# A helical minibinder against an Smr domain

The target is an Smr domain-containing protein from the Terrabacteria group, possibly just one domain of it. The site combines its N-terminal segment, a loop running into a short helix, with the end of a later helix and the adjoining loop.

Target sequence: MRKLIDPFTVMLPHIDLHGETTMTIEYLIDSFIRDNIKLENAKVVIIHGKGSGALKNKTHEILKHNRNVSKYYIDSLNDGQTIVEINLTKL

Starting binder: SEEKIRRLKDELELLRRVKIAFIEEVEEIEKEGEELSEEDRRKIPLYLKRFPETREKLMRKLREAEAQQ

Here is the predicted structure of the unmutated complex.
């Protein structure tokens, strides 16, 4: 079965959390967001997979408490990833 | 600024290349007779529709950035 690649993920900065645990991803996500603020990238993708939803739920918890995140949502076309909008004006 | 304009132009060129690559992938899948899941097959027209929408957003930002110069 061939997998169709989401062309719009390719265009955005992204981090893939497959193989990470809910214990390790907070640093990775926070660093990823901080780096993209420096690069002035207002929209990024976090790939967490579908699985049990554990990485997704932990990712959303971390994003909820990050003061630089203006909103986040599951991509309607690819529920293994979350779209994150970063507020660049609060710096 | 010139940097913002340069980045927007690079983004538009990347969007163009990504659209071409996506269409080539779809044509290759059909030509080879490869199977896509029903979920992925339904996404093809939705992705294709998003390309012109994304292009228009980037063009608007570019026109605004050029006007600020």
């Amino acid at each position: 079965m061939r997998k169709l690649i989401d062309p719009f993920t390719v265009m955005l900065p992204h981090i893939d959390l497959h193989g990470e645990t809910t214990m390790t991803i907070e640093y990775l996500i926070d660093s990823f967001i901080r780096d993209n603020i420096k690069l002035e990238n207002a929209k990024v993708v976090i790939i967490h997979g579908k699985g049990s939803g554990a990485l997704k739920n932990k990712t959303h918890e971390i994003l909820k408490h990050n003061r630089n995140v203006s909103k986040y949502y599951i991509d309607s076309l690819n529920d293994g990833q979350t779209i994150v909008e970063i507020n660049l004006t609060k710096l | 600024s010139e940097e913002k304009i340069r980045r927007l132009k690079d983004e538009l060129e990347l969007l163009r290349r990504v659209k071409i690559a996506f269409i080539e992938e779809v044509e290759e899948i059909e030509k080879e007779g490869e199977e896509l899941s029903e979920e992925d097959r339904r996404k093809i027209p939705l992705y294709l529709k998003r390309f012109p929408e994304t292009r228009e957003k980037l063009m608007r930002k570019l026109r605004e950035a050029e006007a600020q110069q």

The binder has 69 residues, in two helices joined by a loop. Each round mutates the template, meaning the best design so far, and is judged against it. All structures and outcomes here are computed predictions, and none has been measured.

## The target's N-terminal segment

Round 1 changes E to Y at position 34, E to K at position 39 and F to L at position 51. E34 and E39 form salt bridges with target R2 and K50, respectively, while F51 rests on target P7 and F8. The set is predicted to destabilize the complex severely. No reliable pose emerges, so lost charge pairing and lost ring packing both remain possible causes.

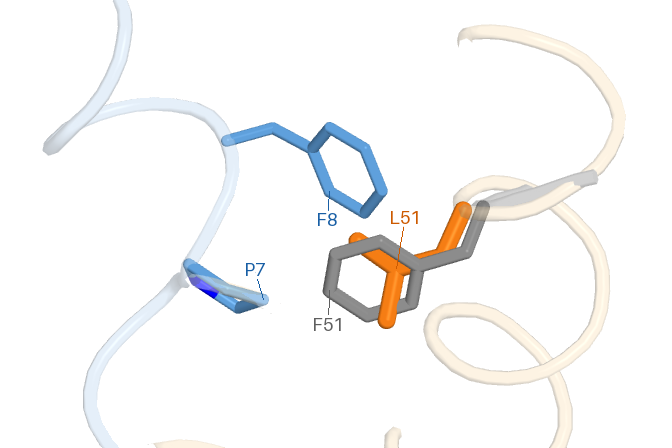
F to L at position 51, overlaid on the template's pose, with the old side chain gray, the new one orange and target P7 and F8 blue. Each close-up shows one of several predicted models, with close polar atoms joined by dashes; the text goes by what most predictions agree on, which may be fewer bonds.

Round 2 changes R to M at position 7 and F to I at position 51. R7 hydrogen-bonds to the backbone of target L39, and F51 covers target P7 and F8. The prediction is a less stable complex. M7 makes no lasting contact, and I51 keeps only target F8. A branched side chain may cover this patch less well than a ring, though either mutation could be responsible.

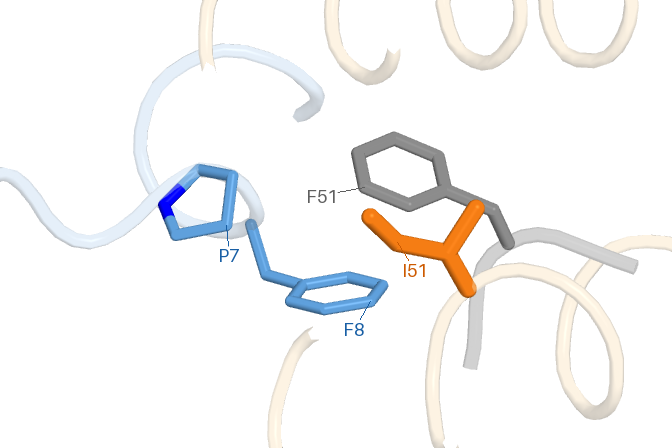
F to I at position 51, beside target P7 and F8.

Round 3 changes R to L at position 7, E to Q at position 25 and Y to A at position 47. R7 bonds to target L39, E25 pairs with target R2, and Y47 lies across target L4, D6, P7, F8 and L77. Strong destabilization is predicted, and the binder cannot be placed with confidence. Removing the broad tyrosine contact is a plausible contributor.

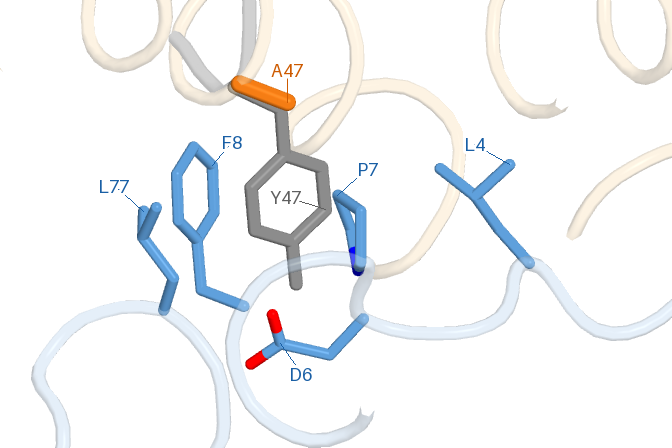
Y to A at position 47, overlaid on the template's pose by target L4, D6, P7, F8 and L77.

Round 4 changes D to E at position 40 and K to F at position 61. D40 touches target L4 and hydrogen-bonds to its backbone, while K61 has no steady partner. The pair is predicted to destabilize the complex. E40 keeps the hydrogen bond and leans on target K3, F61 stays free, and binder I44 replaces Y47 against target L4. These shifts do not clearly explain the loss.

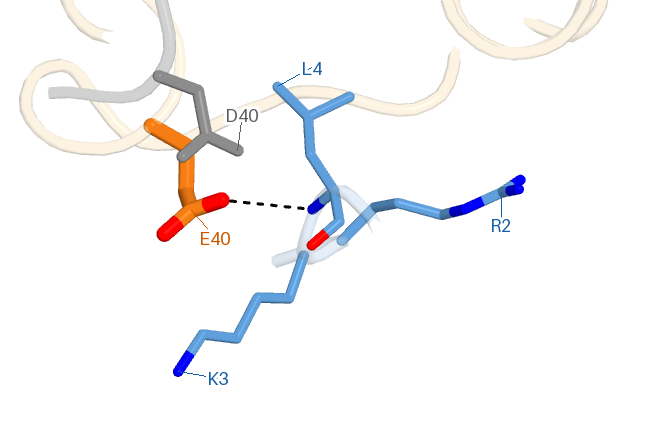
D to E at position 40, with target R2, K3 and L4.

Round 5 changes F to H at position 22, Y to F at position 47 and R to Y at position 50. F22 contacts target L4 and P7, Y47 spans the patch around target P7, and R50 lies against target F8 and L77. The complex is predicted to be far less stable, with no dependable pose. Simply having rings at these positions appears insufficient.

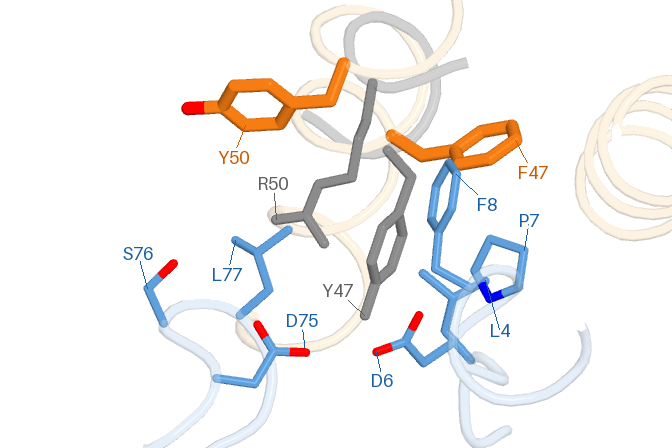
Y to F at position 47 and R to Y at position 50, overlaid on the template's pose near target P7, F8 and L77.

Round 6 changes L to H at position 15, F to W at position 22 and L to Q at position 36. L15 touches target M11, F22 target L4 and P7, and L36 target R2 and L4. Predicted stability is essentially unchanged, so the starting design remains the template. H15 and W22 preserve the packing, and W22 adds a hydrogen bond to the backbone of target I5, but Q36 only grazes the target. Gain and loss may cancel.

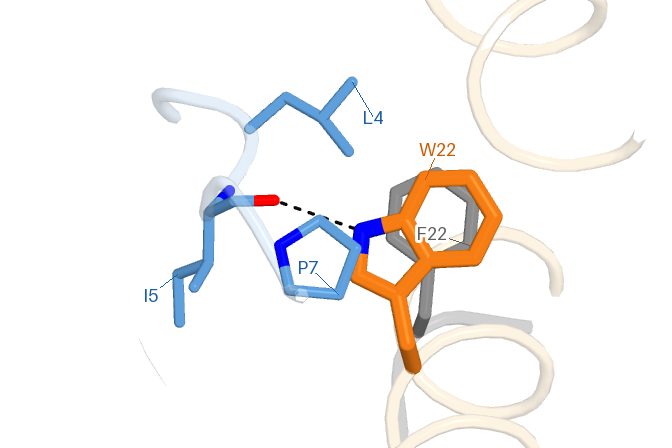
F to W at position 22, beside target L4, I5 and P7.

## The target's helices and the loop at E40

Round 7 changes R to Y at position 7 and D to E at position 40, residues that hydrogen-bond to the backbones of target L39 and L4, respectively. Together they are predicted to stabilize the complex, and both enter the template. Y7 lies on target L39 and hydrogen-bonds to target N41, and binder E40 behaves as in round 4. Binder K4 gains a salt bridge to target E40, while binder E39 loses its bridge to target K50. The ring's added packing may explain the gain, but it is not tested alone.

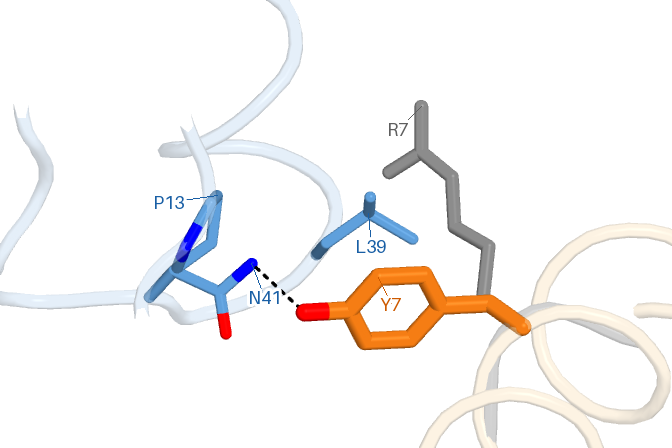
R to Y at position 7, with the old binder overlaid on the new pose by target P13, L39 and N41.

Round 8 changes V to F at position 18, F to N at position 22 and R to V at position 50. V18 meets target P7 and M11, F22 target P7, and R50 target F8. This is predicted to destabilize the complex greatly, leaving no trustworthy pose. Crowding at position 18 and lost packing at the other two are reasonable guesses.

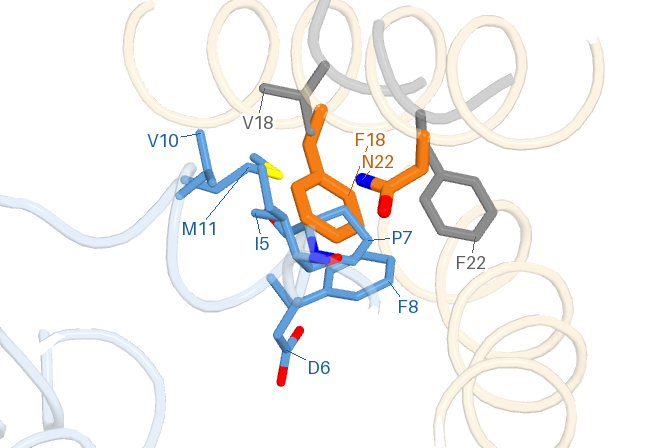
V to F at position 18 and F to N at position 22, overlaid on the template's pose near target P7, F8 and M11.

Round 9 changes E to Q at position 11, T to V at position 54 and K to F at position 61. E11 only brushes target M11, T54 brushes target F8, and K61 is unengaged. The prediction is a more stable complex, and all three are carried forward. Q11 rests on target M11 and hydrogen-bonds to its backbone, V54 meets target F8, and F61 covers target K38, L39 and E40. Binder K57 now bonds to target E40 and N41, while the K4 salt bridge and Y7 hydrogen bond disappear. Broader nonpolar packing probably helps. F61 finds no partner in round 4, so its role seems to depend on context.

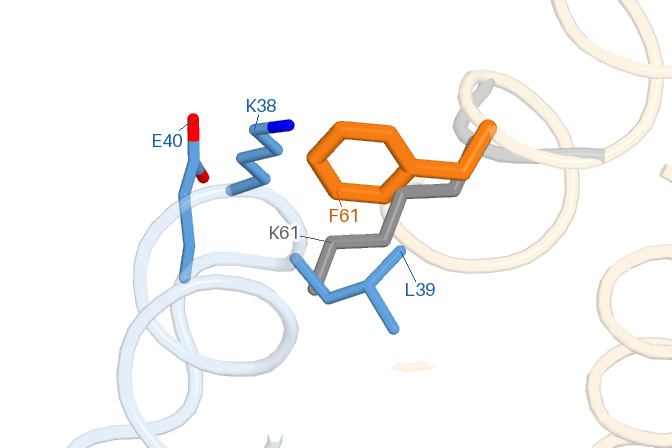
K to F at position 61, with the old binder overlaid on the new pose by target K38, L39 and E40.

Round 10 changes E to L at position 2 and E to N at position 32, both in the first helix and without steady target contact. They are predicted to stabilize the complex and join the template. Neither new residue engages the target, so contacts offer no explanation. Reduced negative charge or an effect on the binder's fold might contribute.

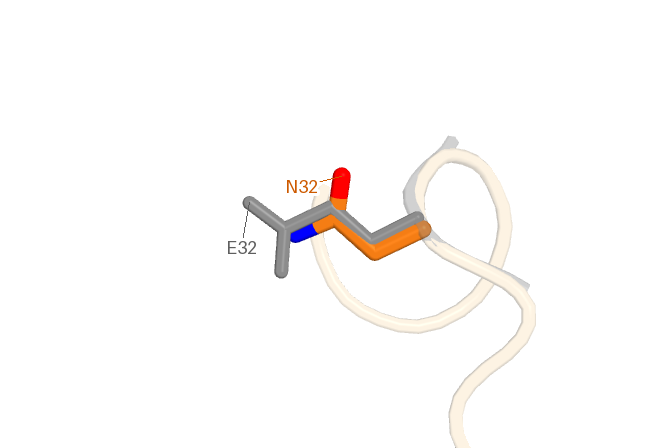
E to N at position 32, with no target residue near enough to draw.

## Around target P7 and F8

Round 11 changes Y to N at position 47 and E to A at position 64. Y47 now sits on target D6, P7 and F8, while E64 has no regular partner. A large loss of stability is predicted. N47 still reaches target P7 and F8 but not D6, and binder E35 and L36 lose contacts with target R2. A small amide probably cannot replace the ring's surface.

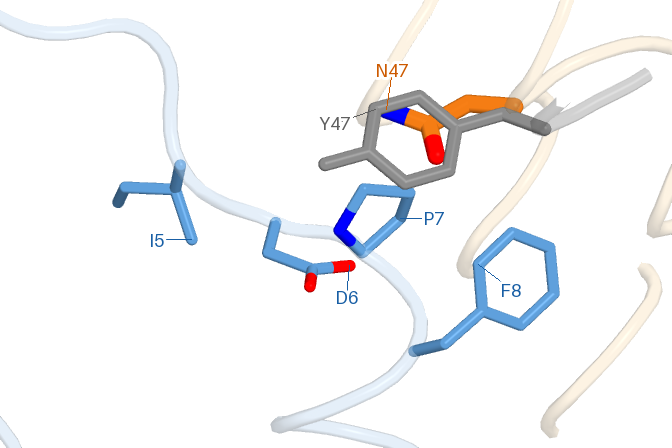
Y to N at position 47, beside target I5, D6, P7 and F8.

Round 12 changes L to I at positions 15 and 58. L15 bridges target F8 and M11, and L58 skims target M11. The mutations are predicted to destabilize the complex sharply. I15 keeps only target M11, and I58 has no steady contact. Isoleucine branches nearer the backbone, which may spoil the fit and suits a helix less well.

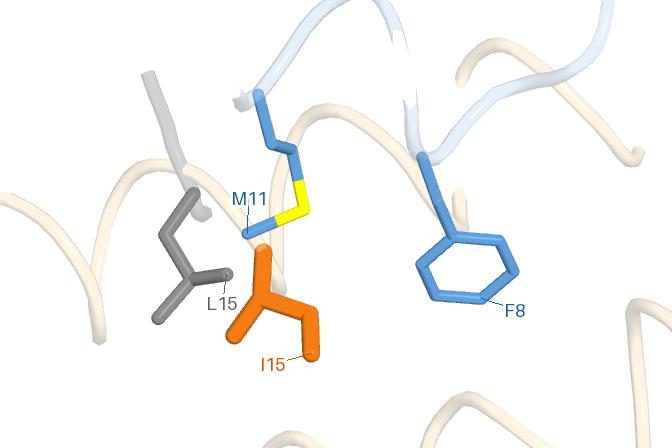
L to I at position 15, with target F8 and M11.

Round 13 changes Y to R at position 7 and Y to W at position 47. Y7 rests on target L39, and Y47 on target D6, P7 and F8. The modelled complex is much less stable. R7 disengages, while W47 gains target L4 and I5 but gives up F8. Binder Q11 also loses its hydrogen bond and E25 its salt bridge, suggesting that the larger ring may shift how the binder sits.

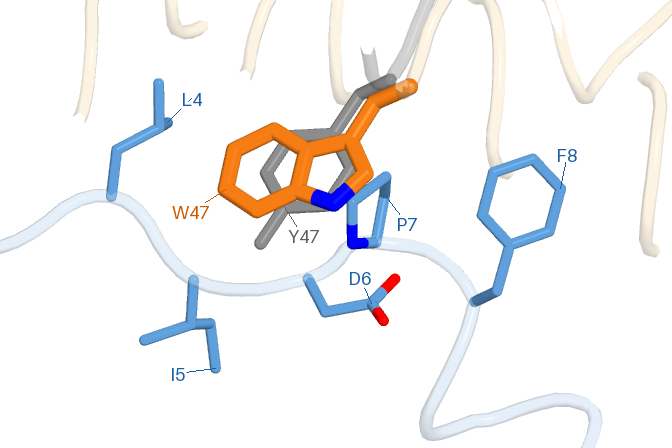
Y to W at position 47, along target L4 through F8.

Round 14 changes Y to H at position 7, L to K at position 36 and I to T at position 44. Y7 contacts target L39, L36 target R2 and L4, and I44 target L4. Severe destabilization is predicted, and the pose is uncertain. The mutations plausibly strip nonpolar cover from target L4 and put a positive charge beside target R2.

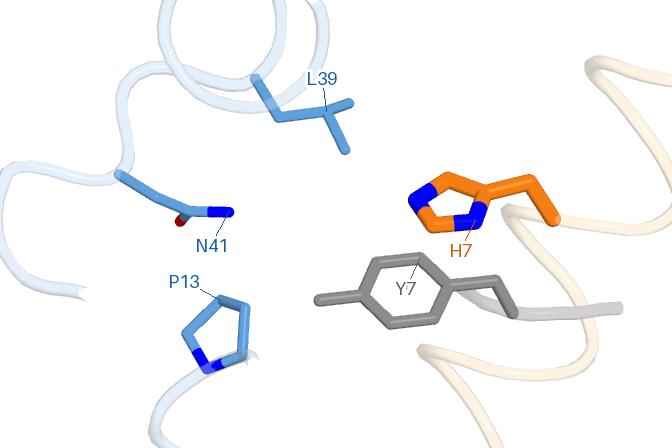
Y to H at position 7, overlaid on the template's pose by target P13, L39 and N41.

Round 15 changes Y to L at position 7, K to R at position 43 and Y to K at position 47. Y7 touches target L39, K43 has no steady partner, and Y47 covers target D6, P7 and F8. The combination is predicted to destabilize the complex heavily, with no convincing placement. Losing both tyrosine rings is a likelier cause than the conservative swap at position 43.

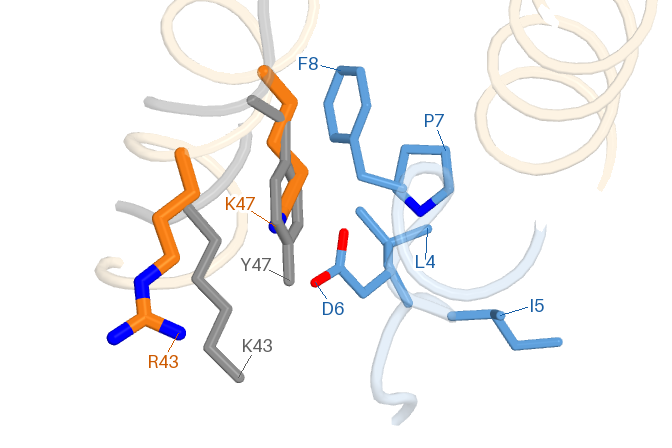
Y to K at position 47 and K to R at position 43, with target L4 through F8.

## The binder loop and target R2

Round 16 changes E to L at positions 34 and 35, and Y to S at position 47. E34 forms a salt bridge with target R2, E35 pairs with it backbone to backbone, and Y47 lies on target D6, P7 and F8. Predicted stability falls steeply. L34 touches target R2 without the charge pairing, L35 loses the backbone bond, and S47 hardly reaches target P7 and F8. Both regions probably contribute.

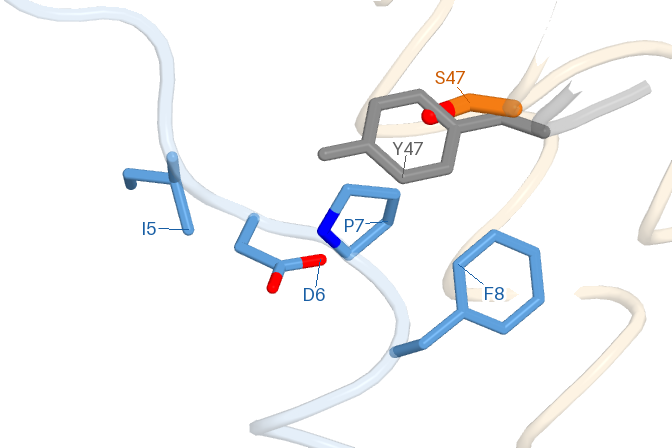
Y to S at position 47, beside target I5, D6, P7 and F8.

Round 17 changes L to M at position 15 and E to Q at position 35. L15 contacts target F8 and M11, and E35 makes the backbone bond to target R2. The pair is predicted to destabilize the complex strongly. Q35 keeps that bond and adds contact with target M1, while M15 loses target F8, as I15 does. That loss may matter in this template, as may removing a negative charge near target R2.

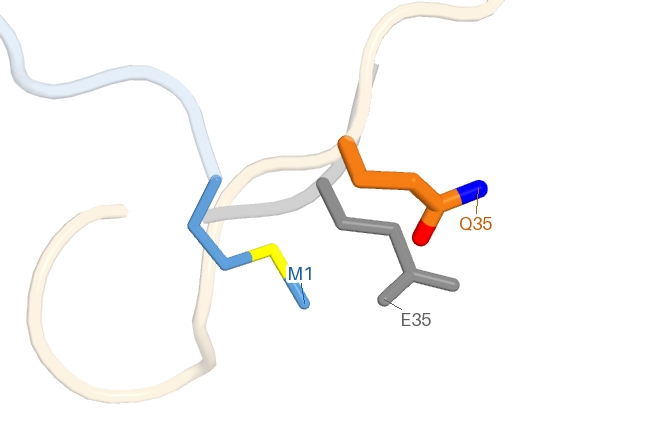
E to Q at position 35, next to target M1.

Round 18 changes Y to R at position 7 and E to M at position 25. Y7 lies on target L39, and E25 pairs with target R2. The prediction is a far less stable complex. R7 only grazes target L39 and N41, M25 turns to target L4, and binder E35 and L36 lose contacts with target R2. The salt bridge may help hold that arginine against the loop, although the loss of Y7 confounds this reading.

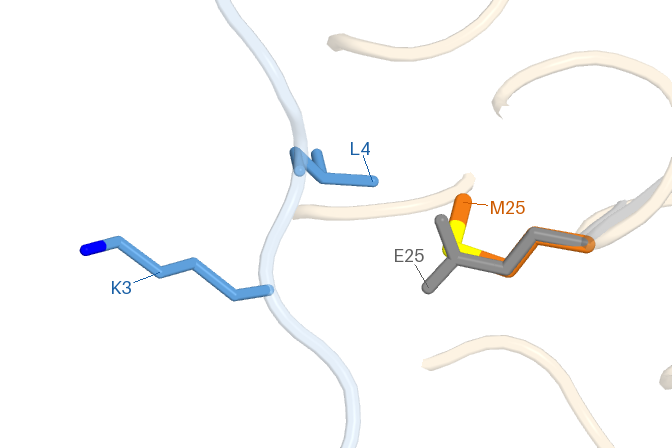
E to M at position 25, with the old binder overlaid on the new pose by target K3 and L4.

## The whole interface

The best design is the template from round 10, which combines the mutations of rounds 7, 9 and 10. Its complex has a confidently modelled interface and is predicted to be far more stable than the starting one.

Final binder: SLEKIRYLKDQLELLRRVKIAFIEEVEEIEKNGEELSEEERRKIPLYLKRFPEVREKLMRFLREAEAQQ

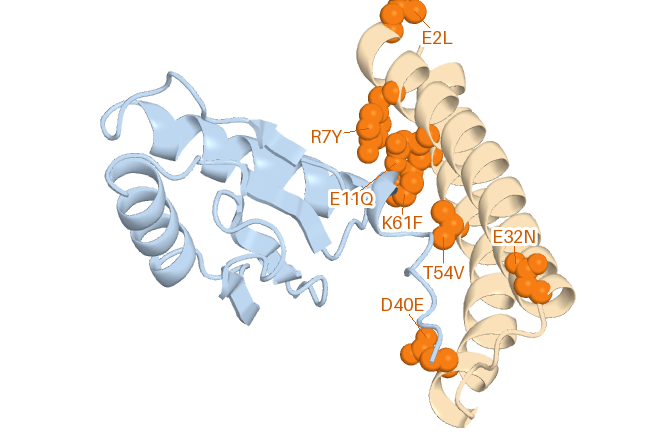
The final complex, with the target pale blue, the binder pale orange and side chains that differ from the start as orange spheres.

The predictions favor a close nonpolar fit around target P7, F8 and M11, supplied by binder L14, L15, V18, F22, Y47, F51, V54 and the side chain of R50, with Q11 adding a backbone hydrogen bond. They also favor acidic binder residues at positions 25 and 34 beside target R2, a loop that pairs with that arginine's backbone, and hydrophobic residues at positions 36 and 44 over target L4, whose backbone bonds to binder E40. Around target L39 and E40, they favor aromatics at binder positions 7 and 61, supported by the basic K57 and R60.

The predictions argue against replacing binder Y47, since every variant that does so fares far worse, even with another aromatic. They also discourage aliphatic replacements for F51, reshaping L15 once it reaches target F8, and removing acids near target R2. Because every round combines mutations, these preferences for individual positions remain inferences.